Helical minibinder against a putative pre-16S rRNA nuclease

The site on this target, a putative pre-16S rRNA nuclease from Gammaproteobacteria, posed a mixed chemical problem. Small, partly polar residues on strands and a loop lay beside a tryptophan and several charged groups, so a binder had to cover nonpolar surface while accommodating the polar atoms around it. Nothing was measured in the lab: every structure and outcome here was computed.

Target sequence: MTAGAVLGFDVGARRIGVAVGNGITGTASELGLIEVRDGIPDWSGFDRLLKDWSPAQLVVGDPLNDDPTQPDPPARQRARGFARAAARRSGLPVVLVDERRSSKEAAERFANQRRAGLKRRADAEVIDALAAVIIVERFLAGYPPAP

Starting binder, 73 residues: VKELMRRGKNAKTEEEVEKLARDVVSMYMRGEFSKKEKKKLAKHFKKIAKKGEGIMPKEMVILFKFMTVILSN

Predicted starting complex, target first:
Amino acid sequence: MTAGAVLGFDVGARRIGVAVGNGITGTASELGLIEVRDGIPDWSGFDRLLKDWSPAQLVVGDPLNDDPTQPDPPARQRARGFARAAARRSGLPVVLVDERRSSKEAAERFANQRRAGLKRRADAEVIDALAAVIIVERFLAGYPPAP
Amino acid sequence: VKELMRRGKNAKTEEEVEKLARDVVSMYMRGEFSKKEKKKLAKHFKKIAKKGEGIMPKEMVILFKFMTVILSN
Repeated sequence: MTAGAVLGFDVGARRIGVAVGNGITGTASELGLIEVRDGIPDWSGFDRLLKDWSPAQLVVGDPLNDDPTQPDPPARQRARGFARAAARRSGLPVVLVDERRSSKEAAERFANQRRAGLKRRADAEVIDALAAVIIVERFLAGYPPAP
Repeated sequence: VKELMRRGKNAKTEEEVEKLARDVVSMYMRGEFSKKEKKKLAKHFKKIAKKGEGIMPKEMVILFKFMTVILSN
């Protein structure tokens, strides 16, 4: 982890938010999106990210269920499916990170950026990437993985 | 800005690039860069990363790429 990049992913049904993190600075930044078409992520885009960043570690947000008596919702199934496929395709370690409240935190961060004049309301893709930033930040801060 | 650009151009060790990255991130988080300054720095670090590919240690190239991404946001 020392000098390598960390790529983080916020898996959605139609888009996957992507962030890059750095263990030296302990920070992460928005990188972009991977499109999902008919349930299939753009794996060519994924491969380009690996080539560009040579990451040592991948991180995927895990949308935990607040009610453990319920079966895993589709969102969690998608996130875990992406994590398994990413591990197979990359050969890299993949960690699932608790993303509860990451969407709320991303929305708050985006709203603050709008008030400062840095972002506009119509930047919905930014919110998805900001959720990925929060996921990477949690990993770098040592948040325990999802059970 | 001129000093940060000079440091990037002249950095010779991974430690120097790491310190530069910490300083750049700290200044960015404090809002110390104008929009013009962010664009200028990002362009400069992107150029260093491109020129250094295959020449400087990969860890240093990645740090320059990371600074470019942060300054572009």

The starting design faced the site with its second helix, its fourth helix and its last residue. Below, target residues are always marked as such; all others belong to the binder.

Mutant 1. V25->A shortened a valine that lay against target T25 and T27, and E59->F replaced a residue with no lasting contact. The modelled interaction got weaker. A25 reached target T25 but not T27, and F59 found no partner. K58 gained a hydrogen bond to target S54, while N73 lost one to target E30. Alanine may have been too small to span the threonines.

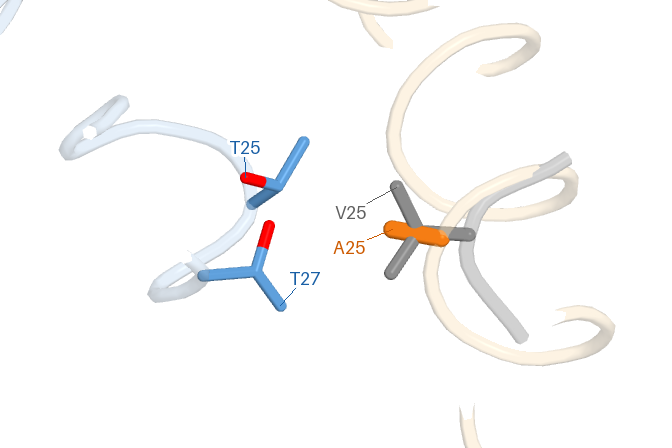
V25->A beside target T25 and T27, with the old side chain gray, the new one orange and target residues blue. The close-ups each come from a single predicted structure, whose polar contacts are dashed; a bond that most other predictions lack is treated as absent in the text.

Mutant 2. K58->T, I62->V and F66->M changed the fourth helix. K58 had rested on target S54, I62 on target W53, and F66 on target V20, G21, N22, T27 and A28. This mutant was expected to be a weaker binder. T58 only grazed target S54, V62 traded target W53 for A5, and M66 gave up target T27 and A28 for W53. N73 lost its hydrogen bonds, suggesting that the altered packing also disturbed the chain's end.

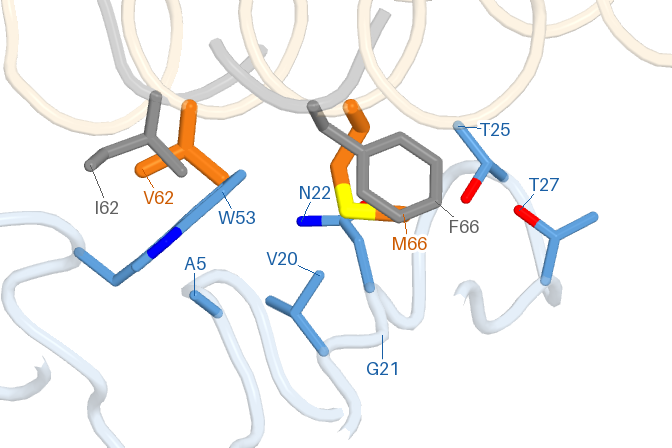
F66->M and I62->V with target A5, V20, G21, N22, T25, T27 and W53.

Mutant 3. Y28->H changed a residue with no regular target contact, and I70->V trimmed one that brushed target T27 and S29. The modelled interaction strengthened, making this the best design so far. H28 stayed clear of the target, V70 grazed target S29, and F66 lost target T27. These contacts did not explain the gain.

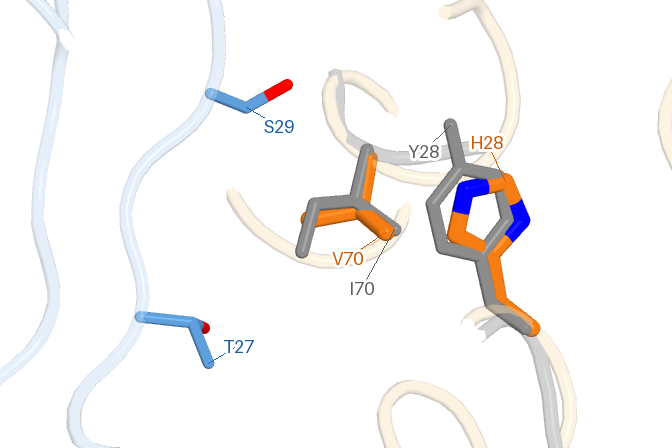
I70->V and Y28->H, with target T27 and S29.

Mutant 4. F66->L removed the ring that now covered target V20, G21, N22, T25 and A28. N73->P removed an amide that hydrogen-bonded to target S29 and to the side chain and backbone of target E30. The modelled interaction became far weaker. L66 exchanged target T25 and A28 for W53, and P73 merely skimmed target K119. Proline cannot donate hydrogen bonds and leucine lacks a flat face, so either could have contributed.

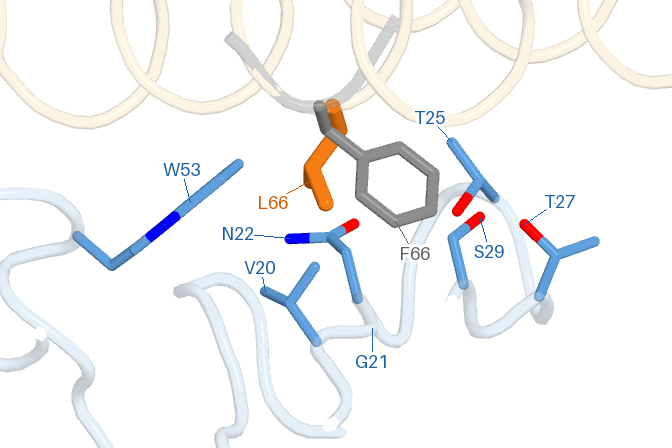
F66->L with target V20, G21, N22, T25, T27, S29 and W53.

Mutant 5. A21->M lengthened a residue that only just reached target T25, and M27->Q changed one away from the interface. Predicted binding was about the same as for the best design so far, and neither mutation was kept. M21 settled against target N22, I24 and T25, but F66 lost target T25 and A28, perhaps offsetting that gain. Q27 made no lasting contact.

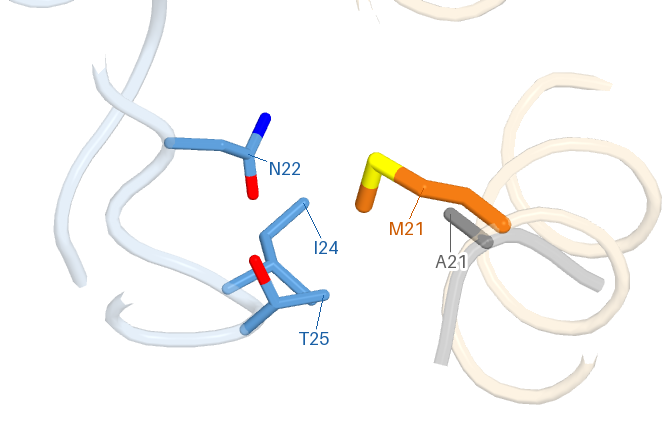
A21->M beside target N22, I24 and T25.

Mutant 6. K58->H, K65->W and V69->H put rings on the fourth helix. K58 had grazed target S54, K65 had lain on target W53 while hydrogen-bonding to the backbone of target D52, and V69 had contacted target L31 and W53. A far weaker binder was expected. No reliable placement on the target emerged, so the new contacts were unknown. Bulky rings around target W53 may have crowded the interface.

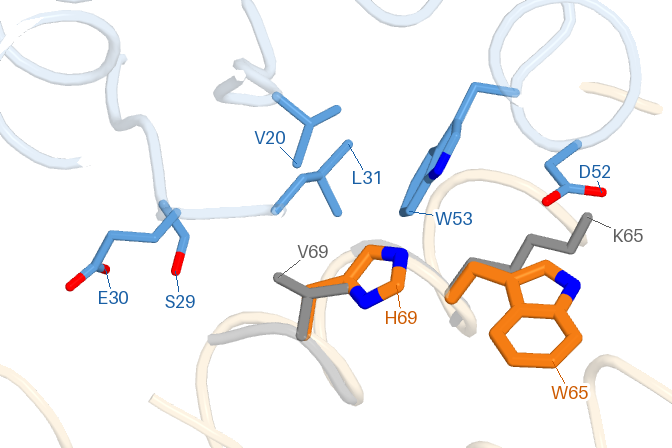
V69->H and K65->W laid onto the earlier design's pose, with target V20, S29, E30, L31, D52 and W53.

Mutant 7. I62->V and K65->E altered residues lying on target W53, the lysine also bonding to the target D52 backbone. V70->F enlarged a residue that brushed target S29. The modelled interaction weakened sharply, and the binder's position was uncertain. Glutamate cannot donate lysine's hydrogen bond and might be repelled by target D52, although the other mutations could share the blame.

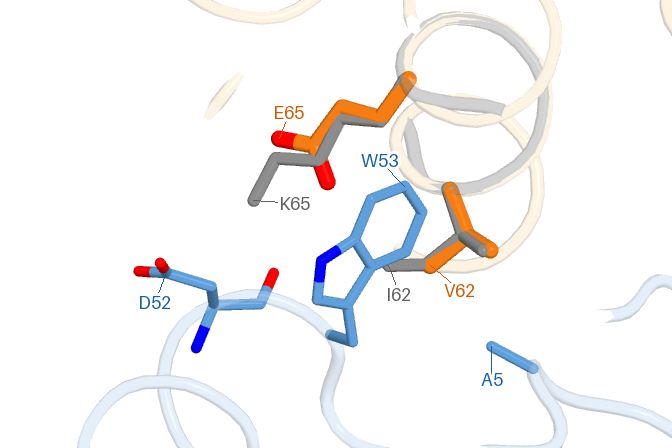
I62->V and K65->E laid onto the earlier design's pose, with target A5, D52 and W53.

Mutant 8. V25->I enlarged the valine on target T25 and T27, and K65->L replaced the lysine on target D52 and W53. The result was a weaker modelled interaction. I25 kept valine's partners, while L65 stayed on target W53 without the backbone hydrogen bond. K58 bonded to target S54, and F66 lost target T25 and A28. Nonpolar contact alone seemed insufficient at position 65, though its effect was not isolated.

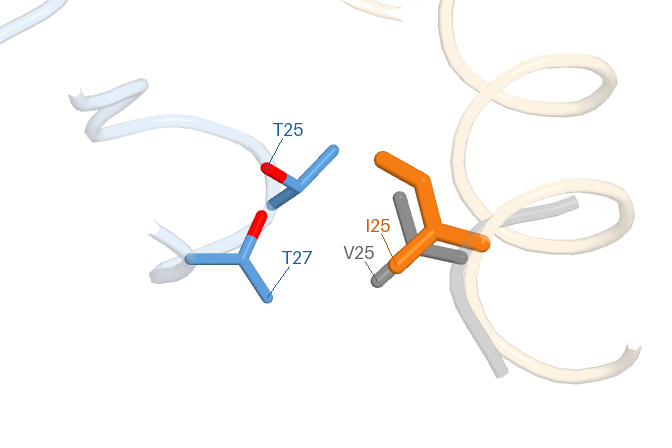
V25->I beside target T25 and T27.

Mutant 9. E18->S and R22->F replaced residues resting on target I24, and F66->M replaced the ring over target V20, G21, N22, T25 and A28. This mutant was expected to bind far more weakly. It had no dependable bound arrangement, possibly because the packing of both contacting helices changed at once.

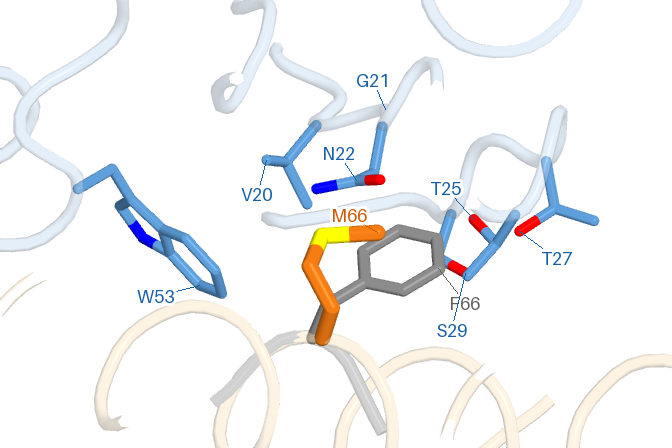
F66->M with target V20, G21, N22, T25, T27, S29 and W53.

Mutant 10. A21->R put a long, charged side chain where alanine had grazed target T25, and K65->E reversed the charge beside target D52 and W53. The modelled interaction got much weaker, with no trustworthy placement. Sharing K65->E with mutant 7 made that glutamate a likely cause, but R21 may also have fitted poorly.

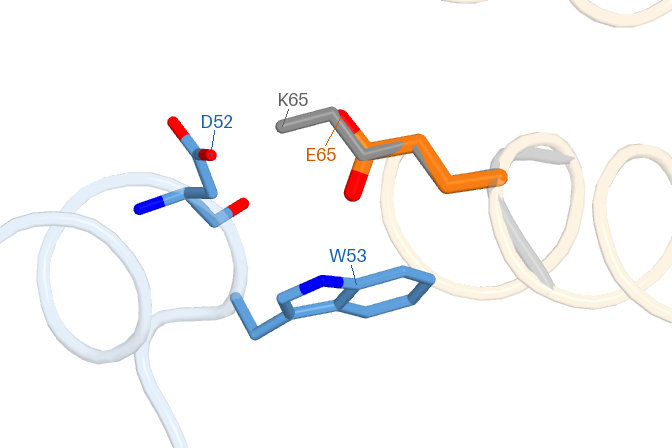
K65->E laid onto the earlier design's pose, with target D52 and W53.

Mutant 11. A21->S and V69->T added hydroxyls where alanine had skimmed target T25 and valine had packed against target L31 and W53. A weaker binder was predicted. S21 brushed target I24 and T25, and T69 made only light contact with target V20, S29, E30, L31 and W53. F66 lost target T25, and N73 lost a hydrogen bond to target E30. Threonine is about valine's size, so its polarity plausibly suited this greasy spot less well.

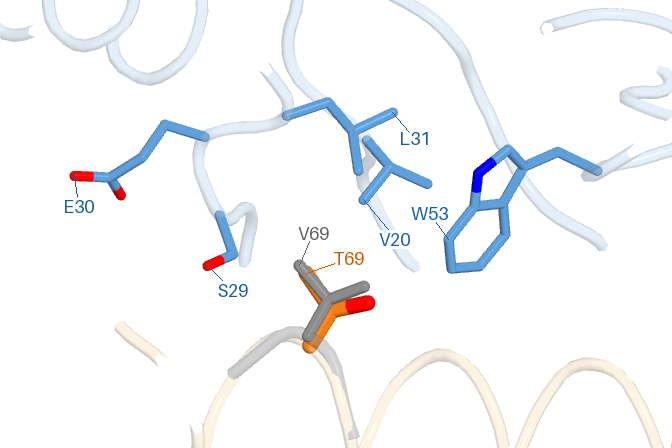
V69->T with target V20, S29, E30, L31 and W53.

Mutant 12. K65->R changed the residue on target D52 and W53, F66->Y added a hydroxyl to the ring over the target's strands, and N73->F replaced the amide bonded to target S29 and E30. The modelled interaction weakened. R65 preserved lysine's contacts. Y66 lay on target V20, G21, N22 and W53, and hydrogen-bonded to target T27 and the backbone of target T27 and A28. F73 only leaned on target E30. The new bonds apparently did not make up for those lost at position 73, or for the cost of burying a hydroxyl.

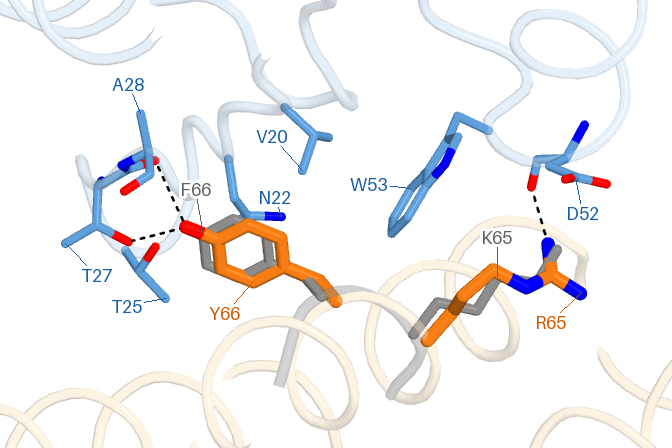
F66->Y and K65->R with target V20, N22, T25, T27, A28, D52 and W53.

Mutant 13. V25->T changed the valine on target T25 and T27, M29->K a residue then without steady contact, and V70->L one that grazed target S29. Expected binding was weaker. The new threonine kept valine's partners, K29 brushed target T27, L70 still skimmed target S29, and F66 swapped target A28 for T27. Added polarity near the threonines' methyl groups may have hurt, but the contacts gave no clear answer.

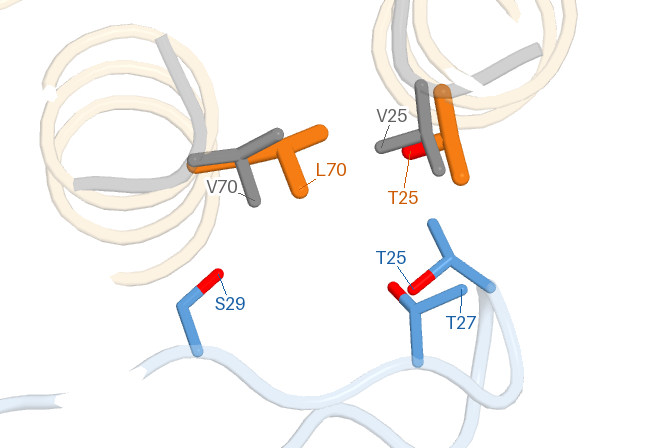
V25->T and V70->L with target T25, T27 and S29.

Mutant 14. E14->S changed a residue off the interface, while A21->M and L63->M replaced residues in slight contact with target T25 and N22, respectively. The modelled interaction got stronger, and all three mutations entered the best design so far. M21 covered target N22, I24 and T25, whereas S14 and M63 made no lasting contact. R22 gained a hydrogen bond to the target I24 backbone and K58 one to target S54. F66 lost target T25 and A28, and N73 a bond to target E30. M21 had made the same contacts in mutant 5 without a gain, so any benefit probably depended on the accompanying mutations.

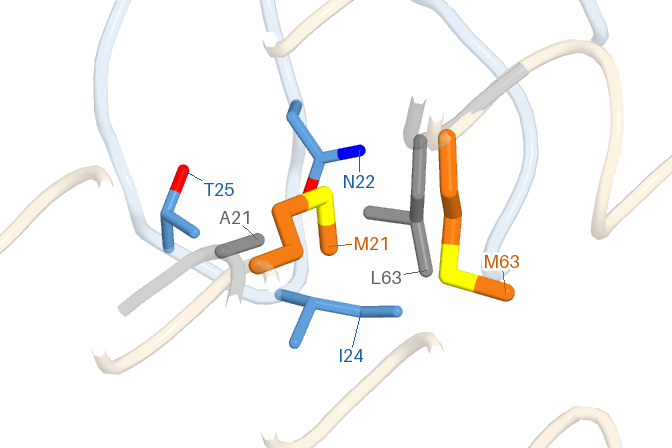
A21->M and L63->M with target N22, I24 and T25.

Mutant 15. S14->V and K47->R changed residues with no regular target contact. The modelled interaction was essentially unchanged, and neither was retained. Both new side chains also stayed off the target, which likely explained the lack of effect.

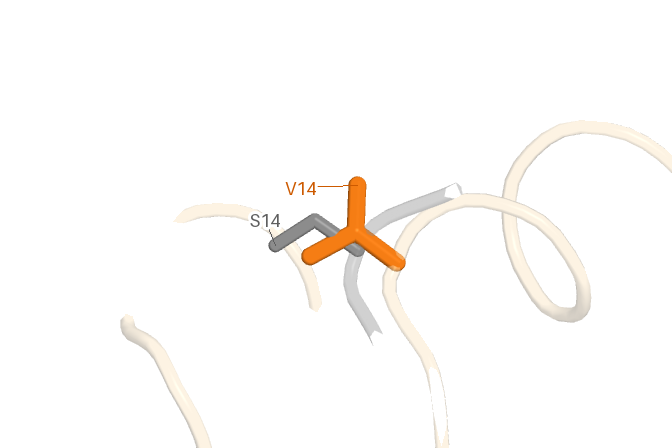
S14->V, with no target residue close enough to be drawn.

Mutant 16. R22->I replaced an arginine that lay on target I24 and bonded to its backbone. M27->Q changed a non-contacting residue, and V70->I restored the original isoleucine where valine had grazed target S29. This was expected to be a stronger binder, and all three mutations were kept. I22 stayed on target I24 without the hydrogen bond, I70 rested firmly on target S29, and Q27 remained off the interface. Better nonpolar packing may have outweighed the lost bond.

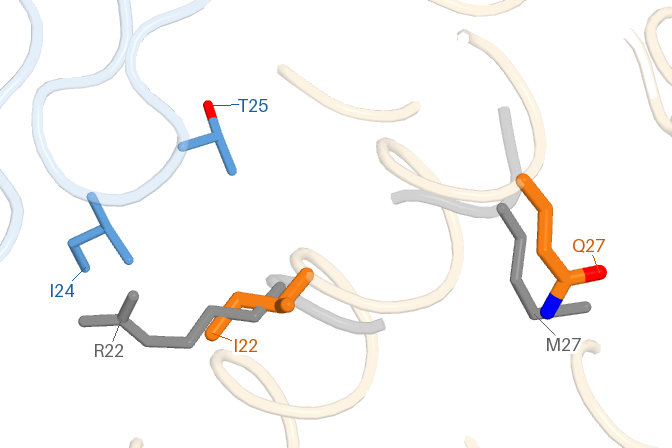
R22->I and M27->Q, with target I24 and T25.

Mutant 16 was the best design overall, with a confidently modelled interface and far stronger predicted binding than the start. Its net mutations were E14->S, A21->M, R22->I, M27->Q, Y28->H and L63->M.

Final binder: VKELMRRGKNAKTSEEVEKLMIDVVSQHMRGEFSKKEKKKLAKHFKKIAKKGEGIMPKEMVIMFKFMTVILSN

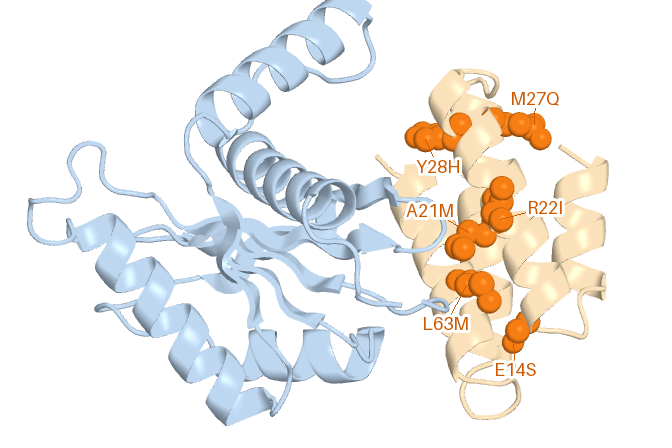
The whole final complex, with the target pale blue, the binder pale orange and side chains that differ from the start as orange spheres.

Because mutations always came in groups, preferences at single positions remained inferences. On the second helix, the predictions favored largely nonpolar cover for target I24, T25 and T27, supplied by M21, I22, V25 and M29, with E18 alongside. Mutants with a smaller, larger or more polar residue at 25 all fared worse. On the fourth helix, they favored phenylalanine at 66 over target V20, G21 and N22, branched hydrocarbons at 62 and 69 against target W53, and I70 on target S29 in the final setting.

The predictions also favored polar groups around that packing: K58 bonding to target S54, K65 lying on target W53 and donating to the target D52 backbone, and N73 bonding to target S29 and the target E30 backbone. They argued against glutamate at 65, polar side chains at 69, replacing F66, and giving up the amide at 73.